The target is a ribosomal subunit interface protein from Gammaproteobacteria.

Target sequence: MHIEIQSRDQPLDTALRAHIERRLGFALGRFSNRINRVEVTLSNLNGPRGGVDQHCQIRVAAGRLPTLVVEETAAELGAAIDRAVDRCGRNLARQVSRERNFSRDAWPVGDASSI

Starting minibinder: NEEEEEEEEGYPYTEEEAELGMKNYRKLYDEIKNGLYPKKYSKHSYKDVKGAYKNVPEKYKDFLKKLLAELKKRMNQ

The two are predicted to dock like this:
């Protein structure tokens, strides 16, 4: 799993890079055998009130699955990153679950047990 | 039978998924033992590892429990 991190408006310090890589490893590492690339883009955006919000975009290229893109904004950069990573993990898990389950719908229901 | 209301949140790990994920947990443990892990991220890592602990097969839980104990110790410093 290759992780690329770009910061558009300010240098990326070593501690923040390590944090992002660690959080992505925890959220996506269970799928690392199917992930080709993870691209993280950090930037500043004008907020709803004209202030500066922190923005985090994560793009996940995972084999034959559609490219997953999530975006989050927050007043604190760490918060934007954390929310984006969490959404990536949940959305990828959902996609993998759907891929495994599409063949028969045998997964979600216990109708064979109740009837 | 009357305890069917267990938590069904999250996505349970398959054994293959757990094996892949353990790489990152072992790396974190090594970083902690070698003094390479910043204390300020301990709370975030604790939450992540605790989530994994809840959803991995039983055979992986012993290591994750050790890792959680190390993270908790750092959070109390």
């Amino acid at each position: 799993m290759h992780i690329e991190i770009q910061s558009r408006d300010q240098p990326l310090d070593t501690a923040l890079r390590a944090h992002i890589e660690r959080r992505l490893g925890f959220a996506l590492g269970r799928f690392s055998n199917r992930i080709n690339r993870v691209e993280v883009t950090l930037s500043n955006l004008n907020g709803p009130r004209g202030g500066v919000d922190q923005h985090c975009q994560i793009r996940v290229a995972a084999g034959r699955l559609p490219t997953l893109v999530v975006e989050e904004t927050a007043a604190e950069l760490g918060a934007a990153i954390d929310r984006a990573v969490d959404r990536c993990g949940r959305n990828l898990a959902r996609q993998v679950s759907r891929e495994r389950n599409f063949s028969r719908d045998a997964w979600p229901v216990g109708d064979a047990s109740s009837i | 039978n009357e305890e069917e209301e267990e938590e069904e949140e999250g996505y349970p790990y398959t054994e293959e998924e757990a094996e892949l994920g353990m790489k990152n947990y072992r790396k974190l443990y090594d970083e902690i033992k070698n003094g390479l892990y910043p204390k300020k991220y301990s709370k975030h890592s604790y939450k992540d590892v605790k989530g994994a602990y809840k959803n991995v097969p039983e055979k992986y839980k012993d290591f994750l429990k050790k890792l959680l104990a190390e993270l908790k110790k750092r959070m109390n410093q």

None of these binders was made or assayed, so every structure and outcome below is computed rather than measured.

## Mutant 1

Leu28→Phe, in the binder's second helix, increased predicted affinity. Leucine had rested against the target's Phe26, and phenylalanine kept that contact while also reaching target Arg22. The broader ring probably suited a patch formed by an aromatic side chain and the long stem of an arginine. This mutant became the running best.

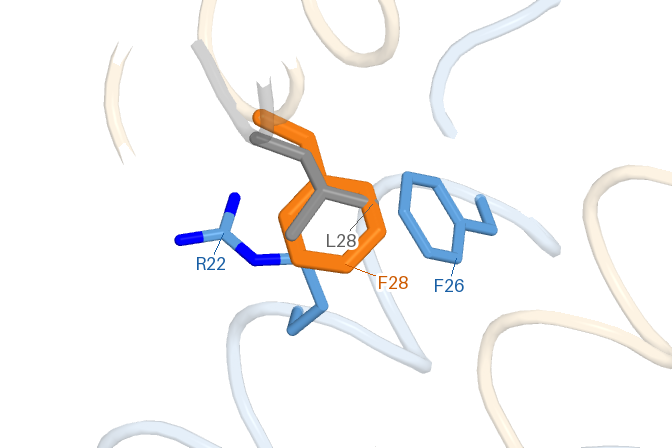
Leu28→Phe beside Arg22 and Phe26, with the old side chain gray, the new one orange and target residues blue. Throughout, dashed lines are the polar contacts of just the one model drawn; the text counts only contacts that most of the models share.

## Mutant 2

His44→Leu and Asp48→Glu, both in the third helix, had a strongly negative predicted effect. The mutant could not be placed reliably on the target. In the running best, His44 had touched target His19 and hydrogen-bonded to Asp82, while Asp48 had formed a salt bridge with target Arg23 and touched Phe26. Leucine could not make that hydrogen bond and glutamate held its charge farther out, but the two effects could not be separated.

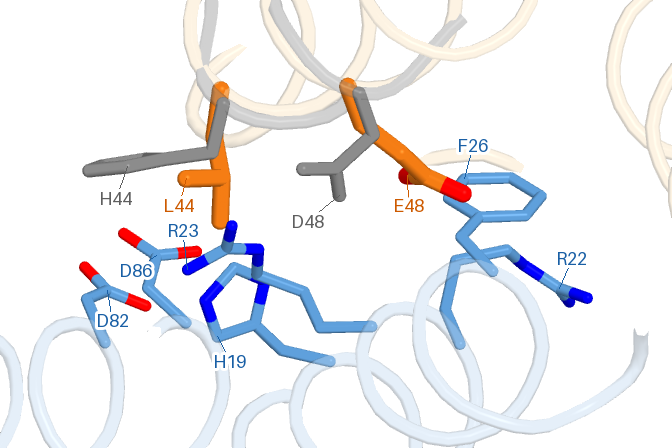
His44→Leu and Asp48→Glu overlaid on the earlier pose, near target His19, Arg23, Phe26 and Asp82.

## Mutant 3

Glu2→Lys with Tyr41→Arg was heavily disfavored by the calculation, and no dependable binding mode emerged. Glu2 had made no lasting target contact, whereas the loop residue Tyr41 had lain against target Ala15 and His19. Replacing that ring with a flexible cation near an arginine-rich surface seemed the likelier cause.

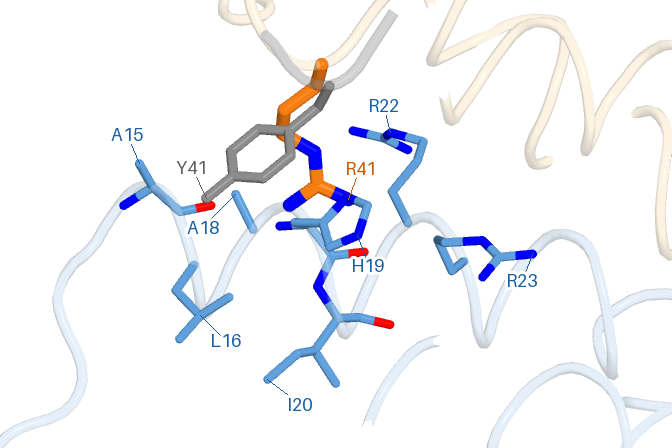
Tyr41→Arg overlaid on the earlier pose, near target Ala15, Leu16 and His19.

## Mutant 4

With Glu8→Leu and His44→Ala, predicted affinity was higher. Position 8, in the first helix, stayed clear of the target. Alanine gave up the histidine's contacts with target His19 and Asp82 and settled against Arg23, so the hydrogen bond to Asp82 was dispensable. A smaller residue may have let the third helix sit more comfortably, though neither edit was tested alone. Both entered the running best.

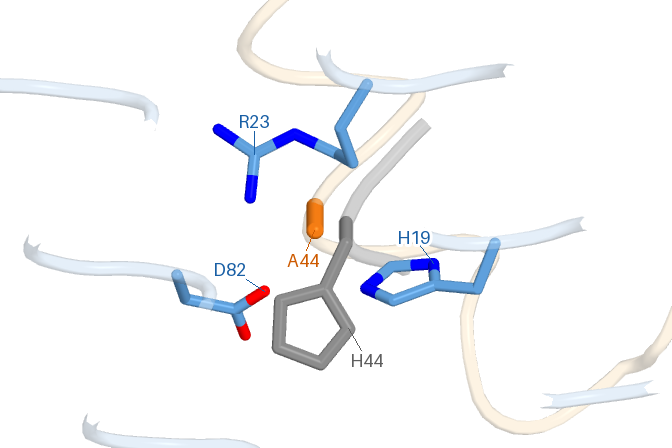
His44→Ala with target His19, Arg23 and Asp82.

## Mutant 5

Predicted affinity fell sharply with Glu2→Thr and Pro12→Glu. Neither residue at position 2 engaged the target. Pro12 had made a backbone hydrogen bond to target Arg30, and glutamate lost it without gaining a salt bridge. Proline's rigidity may have held the loop in the shape that bond required.

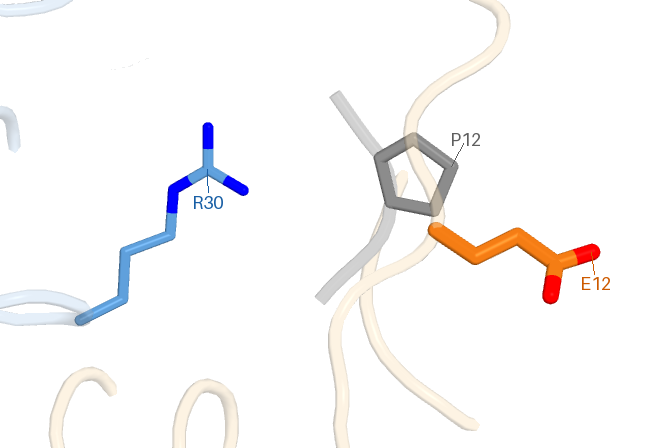
Pro12→Glu beside target Arg30.

## Mutant 6

The combination of Tyr11→Arg, Gly21→Ser and Ala44→Asp underperformed in silico. Arg11 kept the backbone hydrogen bond to target Arg30 and hydrogen-bonded to Ser97, but lost the tyrosine's packing against target Ala93, Arg94 and Ser97. Ser21 added a hydrogen bond to the target's Arg30 backbone, while Asp44 left target Arg23 and only brushed His19. The new polar contacts apparently did not repay the lost packing.

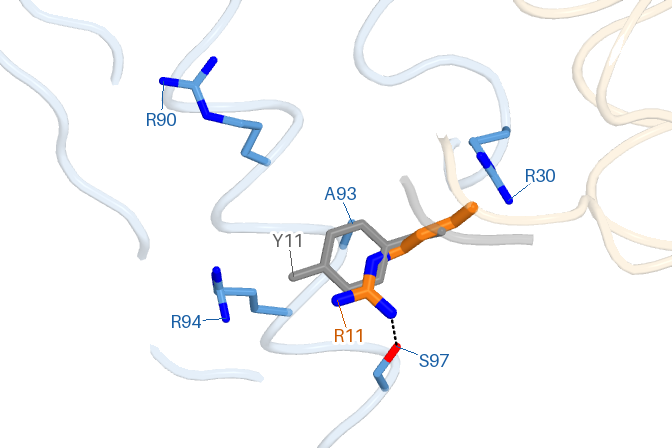
Tyr11→Arg among target Arg30, Ala93, Arg94 and Ser97.

## Mutant 7

Tyr11→Asp, Tyr25→Arg and Asp48→Trp together lowered predicted affinity greatly. The model found no trustworthy placement. The edits removed the ring lying against target Ala93 and Arg94, a ring touching Phe26, and the acid paired with Arg23. Any of these losses could have been responsible.

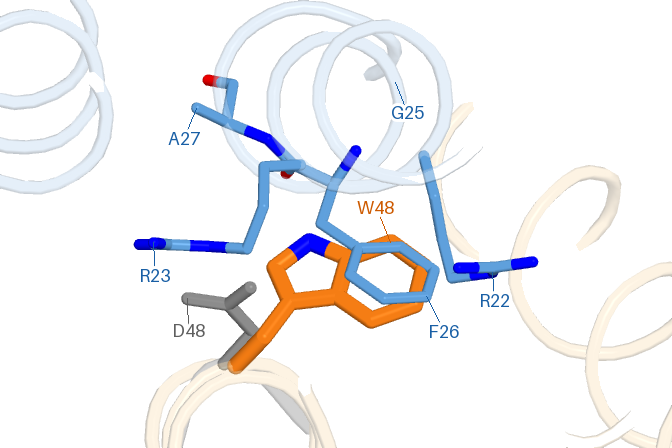
Asp48→Trp overlaid on the earlier pose, near target Arg22, Arg23 and Phe26.

## Mutant 8

The predicted effect of Glu2→Asp with Phe28→Val was strongly negative. Position 2 again stayed off the interface. Valine still touched target Arg22 and Phe26, and binder Tyr37 and Ser45 gained contacts with that patch, but binder Asn24 lost its contact with Phe26. These shifts hardly explained so large a drop. Valine probably covered the patch less fully, and its branching suits a helix poorly.

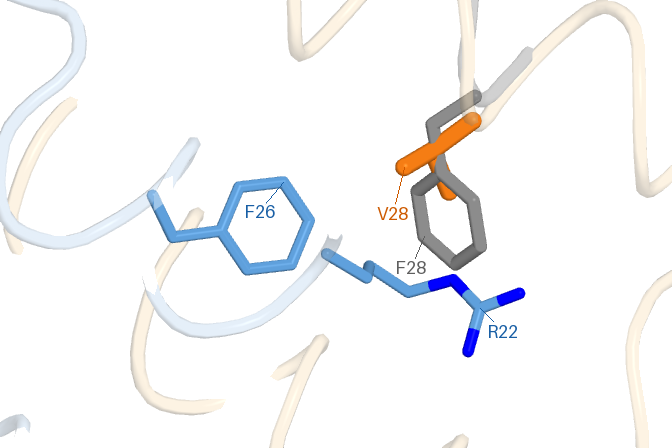
Phe28→Val against target Arg22 and Phe26.

## Mutant 9

Gly21→Leu, in the second helix, gave a much lower predicted affinity. Glycine had only grazed target Gly29 and Arg30, whereas leucine pressed against both and against Phe26. Meanwhile, binder Tyr11 lost its backbone hydrogen bond to Arg30 and its packing against target Ala93 and Arg94. The added bulk seemed to act as a wedge, gaining local contact at the expense of a more valuable anchor.

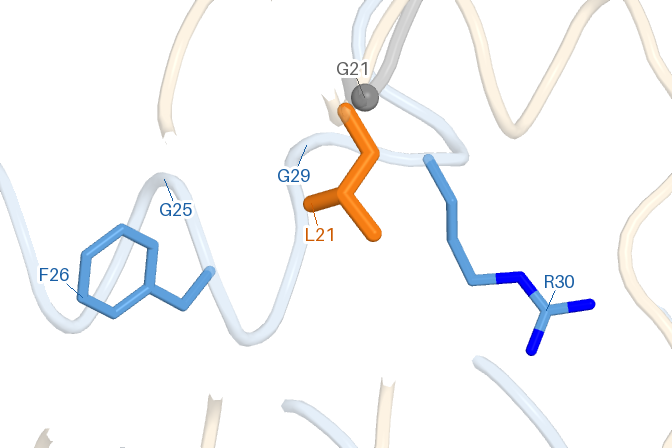
Gly21→Leu facing target Phe26, Gly29 and Arg30.

## Mutant 10

The calculation strongly disfavored Pro12→Gln, Leu20→Arg and Ala44→Leu together. Arg20 kept the leucine's contacts with target Arg30 and Asn33 and added hydrogen bonds to both. Leu44 traded target Arg23 for His19 and Asp82, and Gln12 lost the backbone bond to Arg30. The binder also shifted, taking Tyr11 away from target Arg30, Ala93 and Arg94 and toward Phe31 and Arg100. That displacement plausibly outweighed the new bonds.

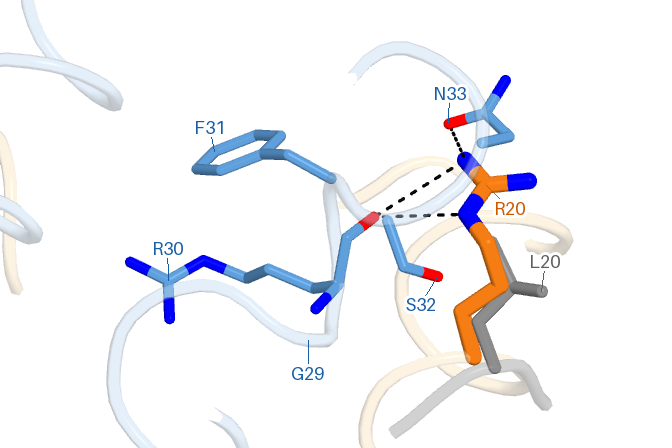
Leu20→Arg near target Arg30, Phe31 and Asn33.

## Mutant 11

Tyr25→Ala caused a large decrease in predicted affinity. The tyrosine had rested against target Phe26, which alanine scarcely reached. Binder Asn24 also lost its hydrogen bond to the backbone of target Gly25, and binder Glu31 lost its salt bridge to Arg22. New contacts from binder Tyr37 and Val49 did not compensate. The ring therefore appeared to help seat the whole second helix.

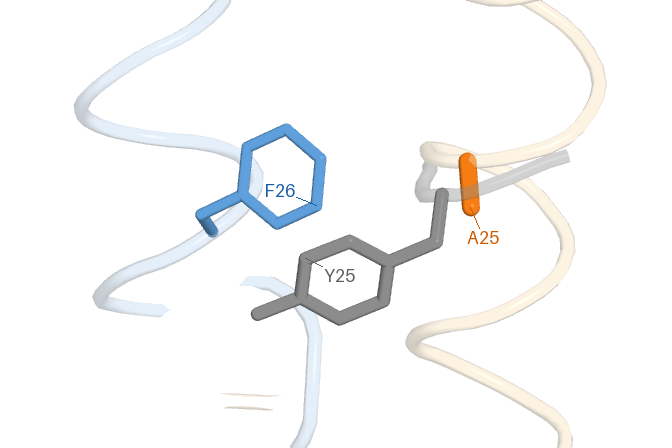
Tyr25→Ala beside target Phe26.

## Mutant 12

A mutant carrying Tyr13→Ser, Phe28→Asp and Glu31→Tyr underperformed badly in silico. Its position on the target was too uncertain to interpret. Previously, Tyr13 had lain against target Arg30, Phe28 had covered Arg22 and Phe26, and Glu31 had paired with Arg22. An acid facing Phe26 was probably a poor fit, but the blame could not be assigned to one edit.

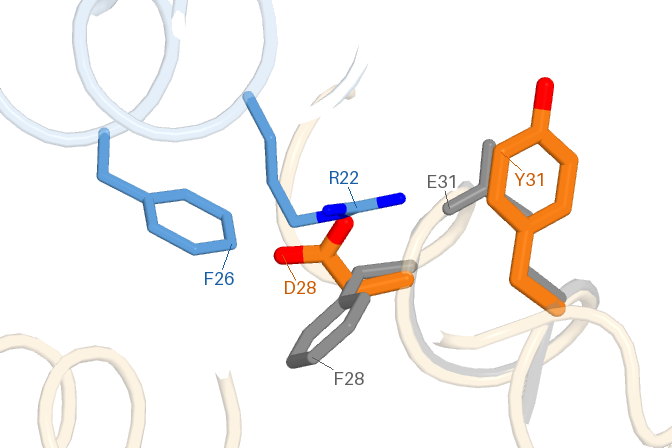
Phe28→Asp and Glu31→Tyr overlaid on the earlier pose, with target Arg22 and Phe26.

## Mutant 13

Predicted affinity decreased with Gly21→Thr. Threonine made firmer contact with target Arg30 than glycine had, and binder Tyr37 reached Arg22. No lost contact accounted for the decline. Together with the larger penalty for leucine and the result for the serine-containing mutant, it suggested that position 21 had little room for a side chain.

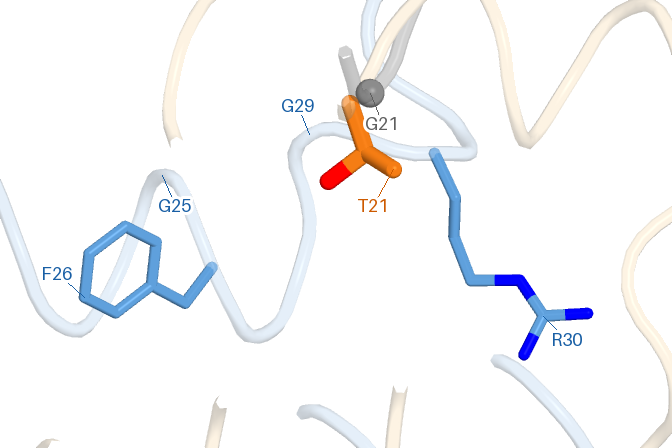
Gly21→Thr near target Gly29 and Arg30.

## Mutant 14

Tyr37→Val, in the loop after the second helix, was favored by the calculation. The tyrosine had made no steady target contact in the running best, whereas valine touched target Arg22. Binder Ser45 gained contact with Phe26, and Ala44 lost contact with Arg23. A compact side chain may have let the loop settle better, since Tyr37 had also reached Arg22 in several disfavored mutants. The edit joined the running best.

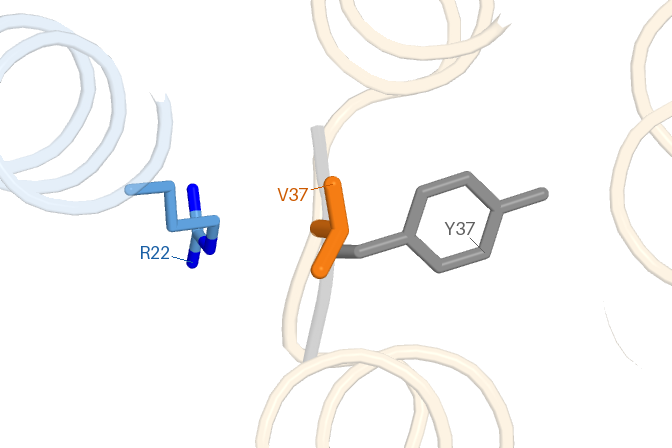
Tyr37→Val beside target Arg22.

## Mutant 15

Glu5→Asp with Ser45→Pro left predicted affinity essentially unchanged. Position 5 lay off the interface. In the third helix, proline extended the serine's contact with target Phe26 to His19 and Arg23. Binder Ala44 regained Arg23 and binder Leu36 made a backbone hydrogen bond to Arg22, but Val37 lost its contact there. Gains and losses may have cancelled, and the running best was retained.

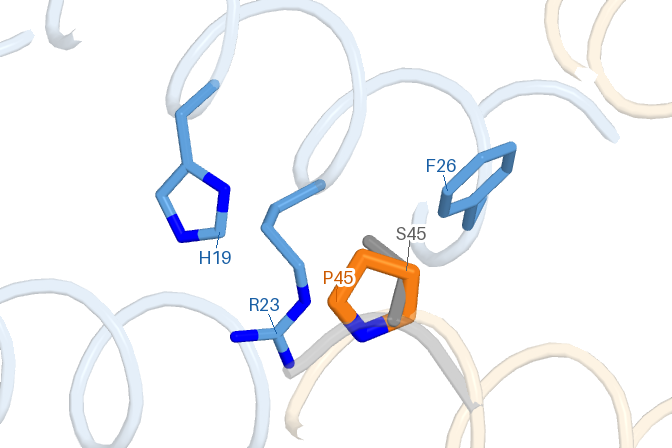
Ser45→Pro among target His19, Arg23 and Phe26.

## Mutant 16

Ser45→Pro, this time with Gly51→Arg and Lys72→Glu, had a positive predicted effect. Proline again met target His19, Arg23 and Phe26, and Ala44 regained Arg23. Positions 51 and 72, in the third and fourth helices, made no lasting target contact. Because the previous proline mutant had been neutral, proline alone could not be credited. Replacing a helical glycine may have steadied the fold. All three edits were carried into the running best.

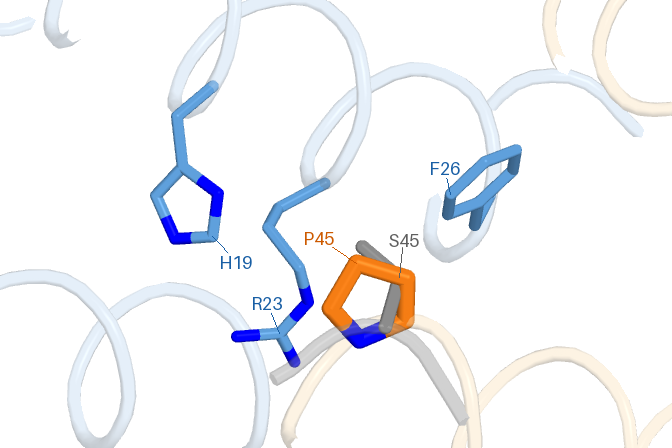
Ser45→Pro with target His19, Arg23 and Phe26.

## Mutant 17

Predicted affinity was lower with Tyr11→Phe and Tyr13→Glu. Phe11 lost the packing against target Ala93, Arg94 and Ser97 and retained only a glancing contact with Arg30. Glu13 left Arg30 for a salt bridge with target Arg100. Binder Pro12 and Glu17 also lost their backbone bond and salt bridge, respectively, to Arg30. The new ion pair apparently could not replace that network.

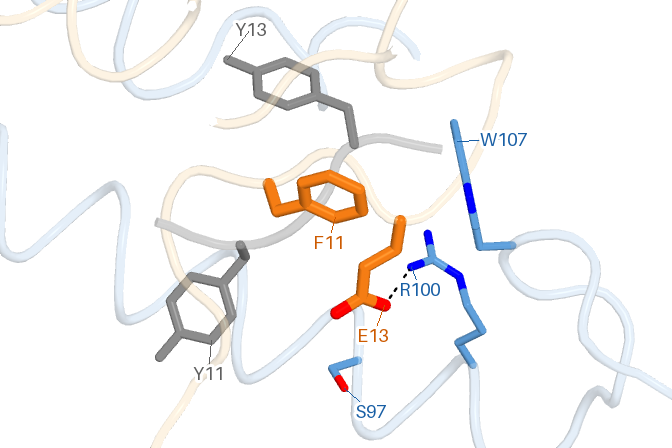
Tyr11→Phe and Tyr13→Glu near target Ser97, Arg100 and Trp107, with the old binder overlaid on the new pose.

## Overall best

Mutant 16 was the best design, far outperforming the start in silico with a confidently modelled interface. It carried Glu8→Leu, Leu28→Phe, Tyr37→Val, His44→Ala, Ser45→Pro, Gly51→Arg and Lys72→Glu, although the Val37 contact with target Arg22 was not steady in its final model.

Final sequence: NEEEEEELEGYPYTEEEAELGMKNYRKFYDEIKNGLVPKKYSKAPYKDVKRAYKNVPEKYKDFLKKLLAELEKRMNQ

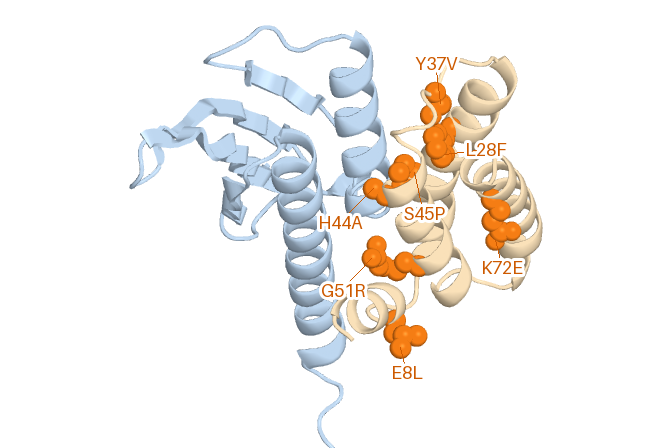
The final complex, with the target pale blue, the binder pale orange and side chains that differ from the start as orange spheres.

## What the target wants

The predictions favored broad, nonpolar cover over target Phe26, with aromatic rings at binder positions 25 and 28. Binder Asn24 bonded to the neighboring Gly25 backbone, and the acids Glu31 and Asp48 paired with target Arg22 and Arg23. Binder Tyr41 covered target Ala15, Leu16 and His19, and compact residues at 37, 44 and 45 completed this side, though only Val37 was tested alone.

Around target Arg30, the predictions favored keeping the binder's Tyr11, Pro12 and Tyr13 loop intact, with its backbone bonds to Arg30 and Tyr11 lying against Ala93, Arg94 and Ser97. Binder Glu17 supplied an acid for Arg30 and Arg100, Leu20 a nonpolar contact with Arg30 and Asn33, and Glu16 a hydrogen bond to Asn33.

The calculations argued against enlarging Gly21, shrinking the rings at 25 or 28, and trading aromatic packing for charged side chains. Added contacts were not favored when they came at the cost of Tyr11's position or the network around Arg30.